# Reading a minibinder's interface with a NIPSNAP protein

The starting design is a 74-residue, three-helix minibinder modelled against a NIPSNAP domain-containing protein from Burkholderiaceae. Its second helix lies against a helical surface of the target, the following loop runs beside a target strand, and the other helices add flanking contacts.

Target: MIVEIRTYTCRVGSVPLFLEAYEKEGLPLQREYLGEPIGWFVSEVGSLNEVVHLWRFEDMADRETRRAAMQQDERWRTFLRSMAASNHLISQESSIYRPTSFSKMQ

Starting design: GARELRRRFQRRHRRQLRSLRRQARRVRRARRAGDPDGPALLDELDTDAMIVFMESDVQVYISEVQAILADALA

Folding the sequences together gives this model.
């Protein structure tokens, strides 16, 4: 089992609009292909204008298969076109973790 | 191990950027030639560039992708 943490840095003031677009249009498609996320979080203190979301996969092959299927869906491609036009994002990053022996999530 | 996976991710990202740059040159040629497929090719480039940005295994700045899109519009 692996956990992916994806971090988006948004333009100042864009976080509410970014989250609204994801909640309405992006997240339902992500759920269909990737399952329920571990969570979506927005920065409260620290690096402002950051949004993180966390996903569980069986392994790297599972991640590649499920993400590839989502990327071929025309509805997802339409969502990505709308995100490009909105210009909310400055950067994104992915980090992949495996649980320690003492994590409840295994 | 982890170093090998990081190197693999970096190589994948470089290949994706090279592919986007080739696509951008094709779009630019089609636009300059007045090819009726130009607008559809640009839409496909926009989508593919956003996939590379949003789905990347490494840190990516939107400016890297926007520079490639600007080349298509040159």

All structures here are computed, and every verdict on binding is a prediction from a modelled interface, not a measurement. Each variant makes a change to the working design, meaning the best binder so far.

## The second helix and adjoining loop

Binder E44, in the second helix, has no steady contact with the target. What is the predicted effect of E44V on binding?

Result: Negative, and strongly so. The variant cannot be placed reliably on the target. The contacts do not explain this, though valine's poor fit in helices may contribute.

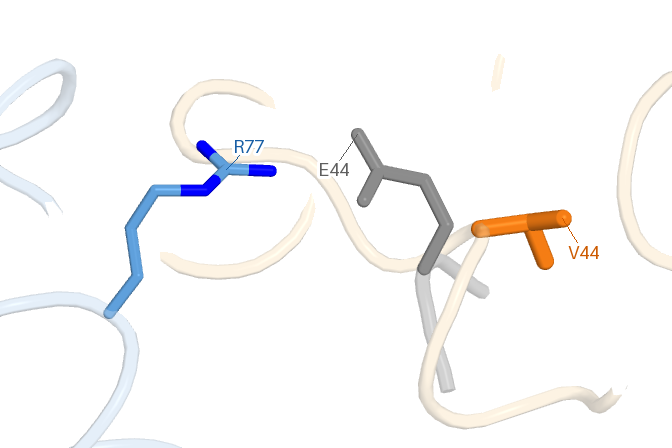
E44V overlaid on the earlier pose near target R77, with the old side chain gray, the new one orange and target residues blue. Here and below, any dashes link polar atoms that lie close in one sampled model; only those that persist from model to model count as bonds in the text.

Binder T47 rests against target R77 and hydrogen-bonds to R81. What is T47V expected to do to binding?

Result: It is expected to impair binding severely, and no dependable pose emerges. Valine has threonine's shape without its hydroxyl, so that polar group probably matters beside these arginines.

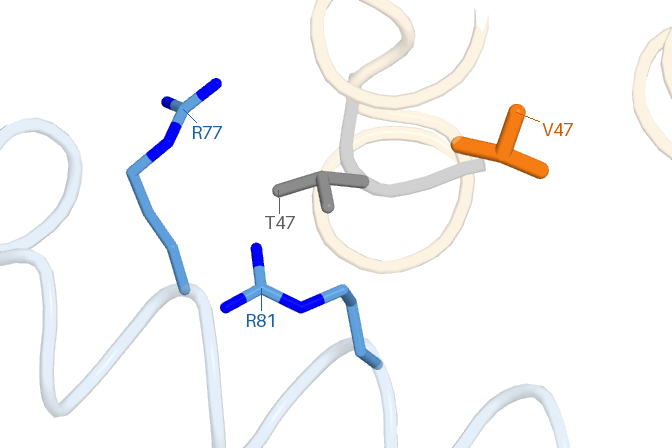
T47V overlaid on the earlier pose, with target R77 and R81.

In the loop, binder V60 shares a backbone-to-backbone hydrogen bond with target Q92. Does V60T undermine what the working design does well?

Result: Yes, it badly undermines predicted binding, leaving the pose uncertain. Threonine could make the same backbone bond, so the cost may lie in making a nonpolar side chain polar.

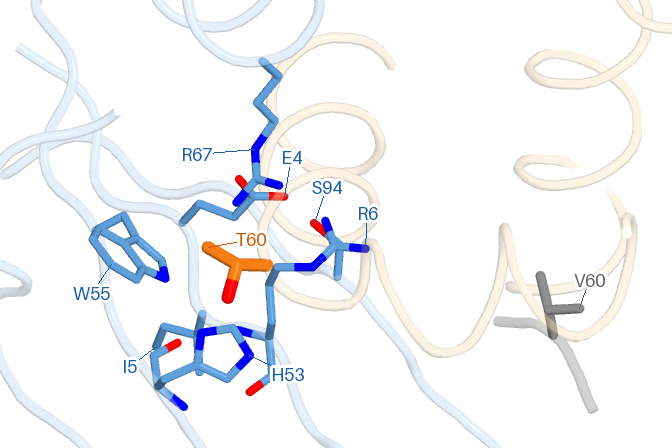
V60T overlaid on the earlier pose, with target residues including R6, W55 and S94.

Binder M50, in the second helix, nestles against target L80, M83 and A84. How does M50G rate as a change to binding?

Result: Very harmful, the prediction says, with no clear placement. Glycine presumably leaves this hydrophobic patch uncovered and loosens the helix.

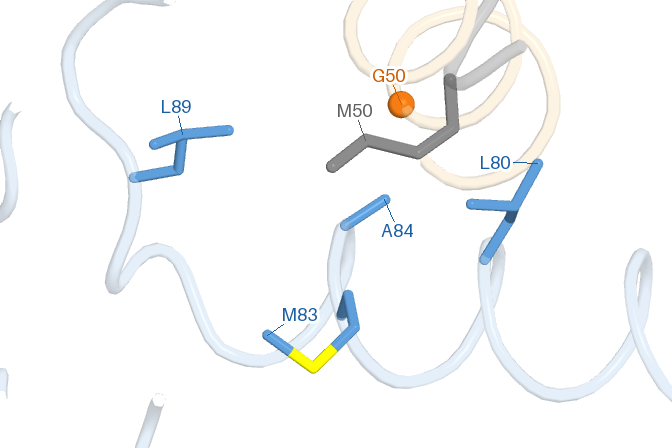
M50G with target L80, M83, A84 and L89.

Binder S56, in the loop, has a backbone hydrogen bond with target R6. What is the computed effect of S56Q on binding?

Result: Sharply negative. No trustworthy pose shows why, but glutamine may be too large for this turn.

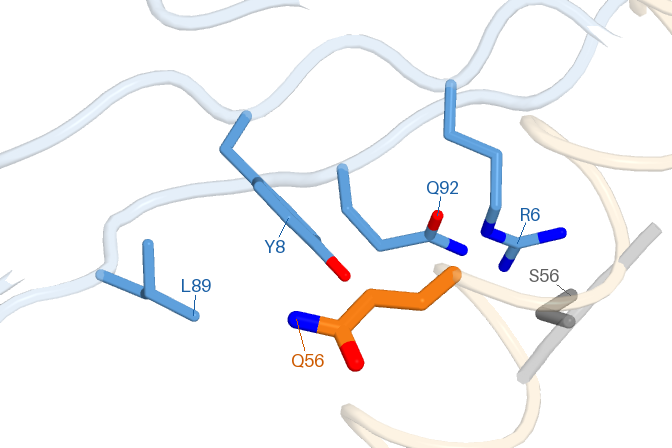
S56Q overlaid on the earlier pose, with target R6, Y8, L89 and Q92.

The working design is still the starting one, whose second helix sets I51 against target L80. What does I51Q do to modelled binding?

Result: It enhances modelled binding and is carried forward. Q51 keeps the L80 contact, reaches target Q71 and hydrogen-bonds to R77. Neighbouring contacts shift, with binder T47 gaining target L80 but losing its bond to R81. Glutamine seems to suit a border between nonpolar and polar surface.

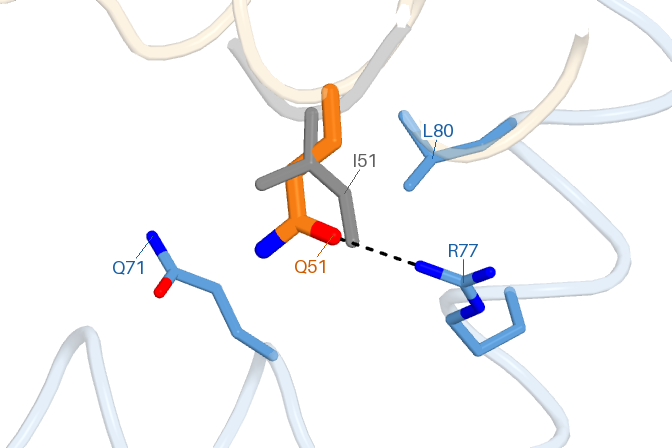
I51Q with target Q71, R77 and L80.

## Acidic side chains facing target arginines

Binder D43, in the second helix, forms a salt bridge with target R81. Does D43Y undercut the working design?

Result: Yes, predicted binding falls steeply, and the placement becomes unreliable. Tyrosine removes the charge and adds bulk, either of which could hurt.

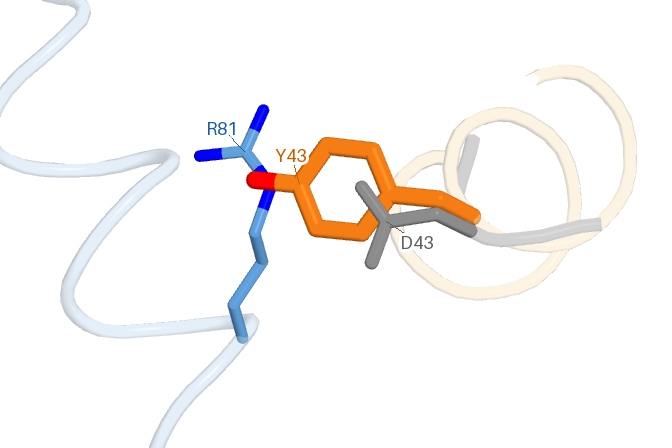
D43Y overlaid on the earlier pose, with target R81.

Binder D57, in the loop, pairs with target R63 while lying near the like-charged E4. How would you rate D57E?

Result: Most likely very harmful to predicted binding, with no convincing pose. Since the charge is unchanged, glutamate's extra length may misplace it among the target's mixed charges.

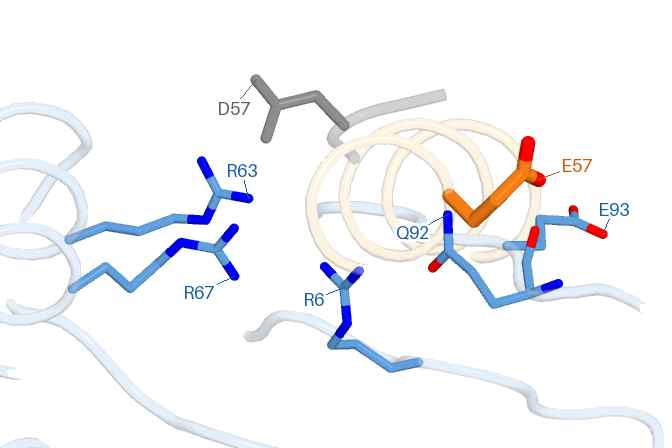
D57E overlaid on the earlier pose, with target residues including R6, R63 and R67.

Binder D48 makes a salt bridge from the second helix to target R77. What is the expected effect of D48P on binding?

Result: Negative, by a wide margin. The bound arrangement is uncertain. Proline cannot form the salt bridge and probably distorts the helix too.

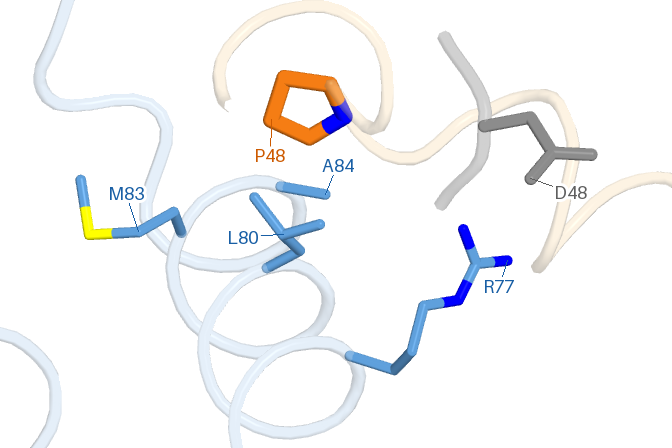
D48P overlaid on the earlier pose, with target R77, L80, M83 and A84.

## The loop and its flanking helices

Binder S56 now has backbone hydrogen bonds with target R6 and Q92. What does S56N do to binding?

Result: It greatly impairs computed binding. Both bonds survive, and binder F9 losing touch with target I96 hardly explains the drop. Together with S56Q, this suggests that the position needs a small residue.

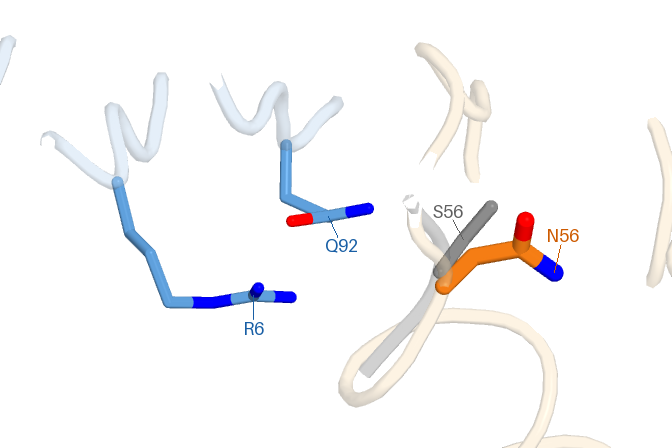
S56N with target R6 and Q92.

Further along the loop, binder Q59 leans on target E93. Does Q59P undermine the working design's strengths?

Result: No, it is predicted to build on them, and it joins I51Q in the working design. P59 still meets E93, while binder F9 and M54 lose contact with target I96 and Y22, respectively. The contacts do not explain the gain; proline may stiffen the loop in a useful shape.

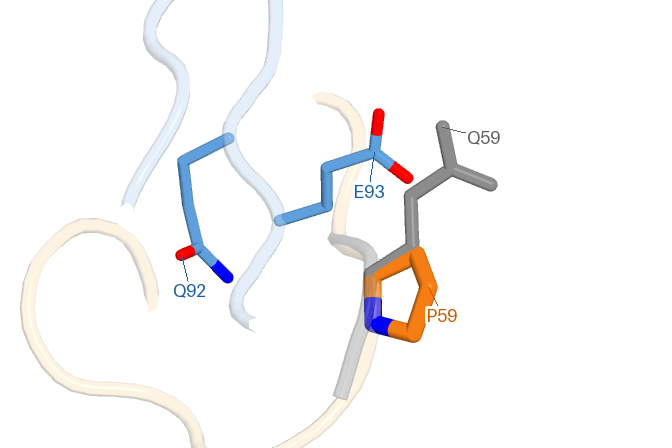
Q59P with target Q92 and E93.

Binder D43 still pairs with target R81. How does D43N rate for binding?

Result: Harmful, according to the prediction. N43 only grazes R81, although binder Q51 and M54 regain target Q71 and Y22, respectively. Asparagine keeps aspartate's size, so charge appears to matter, consistent with D43Y.

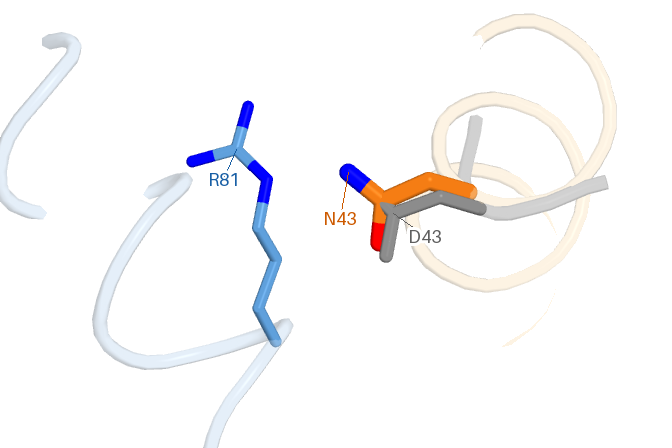
D43N with target R81.

Binder I62, in the third helix, lies against target L89 and I90 and bonds backbone to backbone with I90. What is the modelled effect of I62P on binding?

Result: Strongly negative. P62 touches target I90 and S91, but the backbone bond is gone. Binder F53 loses packing against target L89 and Q92, and binder Q66 loses its bond to target N87. Proline's missing amide hydrogen is a likely cause.

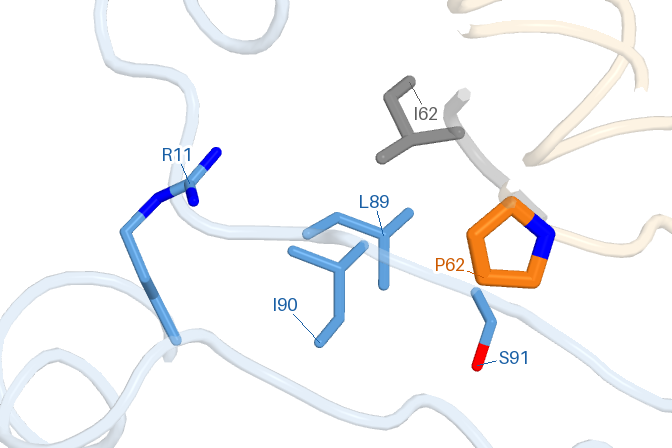
I62P with target R11, L89, I90 and S91.

Binder P59 sits against target E93. What does P59R do to binding?

Result: It impairs predicted binding, so proline stays. R59 adds a salt bridge to E93, while binder M54 loses a backbone hydrogen bond with target Y8. Loop rigidity may be worth more here than a charge pair.

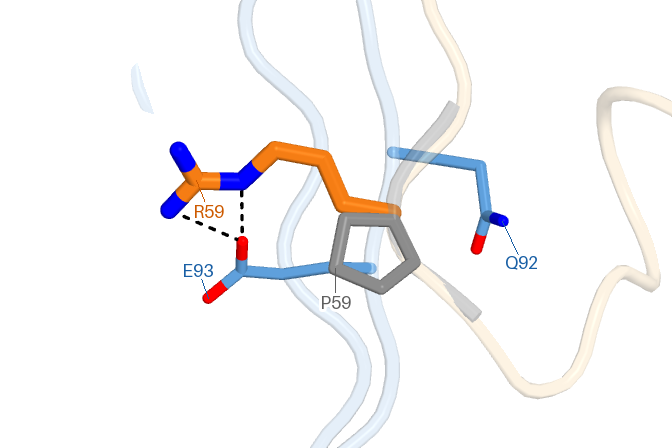
P59R with target Q92 and E93.

Binder E55 ends the second helix, with hydrogen bonds to target Q71 and W76 and a backbone bond with R67. Does E55M undermine the working design?

Result: No, it improves predicted binding and is kept. M55 retains the backbone bond and fits against target R67, M70, Q71 and W76. Binder Q51 switches its hydrogen bond from target R77 to W76. This partly nonpolar site probably accommodates methionine more readily than a charge.

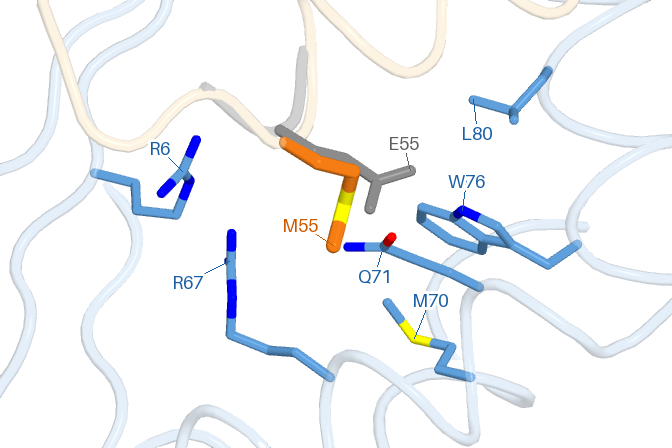
E55M with target residues including R67, M70, Q71 and W76.

Binder Y61, in the loop, touches target S91. How would you rate Y61H?

Result: Most likely neutral for predicted binding, and tyrosine stays. H61 contacts target I90 instead, and binder Q66 loses its bond to target N87. Either ring seems acceptable.

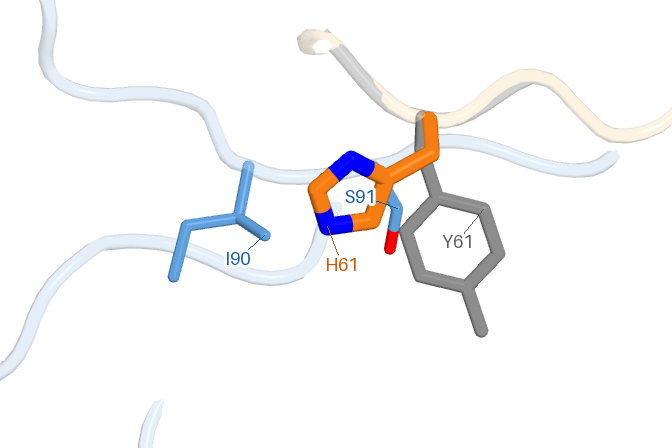
Y61H with target I90 and S91.

## The whole interface

The best design overall carries I51Q/E55M/Q59P. It has a confidently modelled interface and is predicted to bind far better than the start.

Final design: GARELRRRFQRRHRRQLRSLRRQARRVRRARRAGDPDGPALLDELDTDAMQVFMMSDVPVYISEVQAILADALA

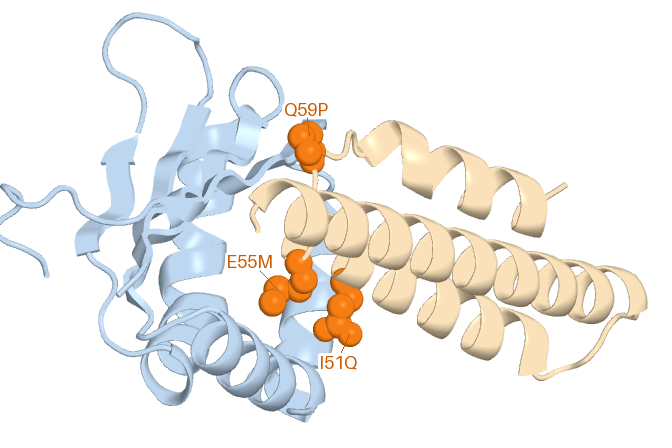
The final complex, with the target pale blue, the binder pale orange and the I51Q/E55M/Q59P side chains as orange spheres.

The predictions favor a nonpolar centre, with binder M50, F53 and M54 covering the surface around target L80, M83 and L89, and methionine at binder position 55 facing target M70 and W76. Beside it they favor polar T47 and Q51 on the binder, and aspartates at 43, 48 and 57 to meet target R81, R77 and R63.

Along the target strand, they favor backbone hydrogen bonds from binder V60 and I62, supported by a small serine at 56 and proline at 59. Position 61 accepts tyrosine or histidine.

Binder changes to avoid, on these predictions, are proline at 48 or 62, glycine at 50, valine at 44 or 47, threonine at 60, longer side chains at 56 or 57, and loss of the charge at 43.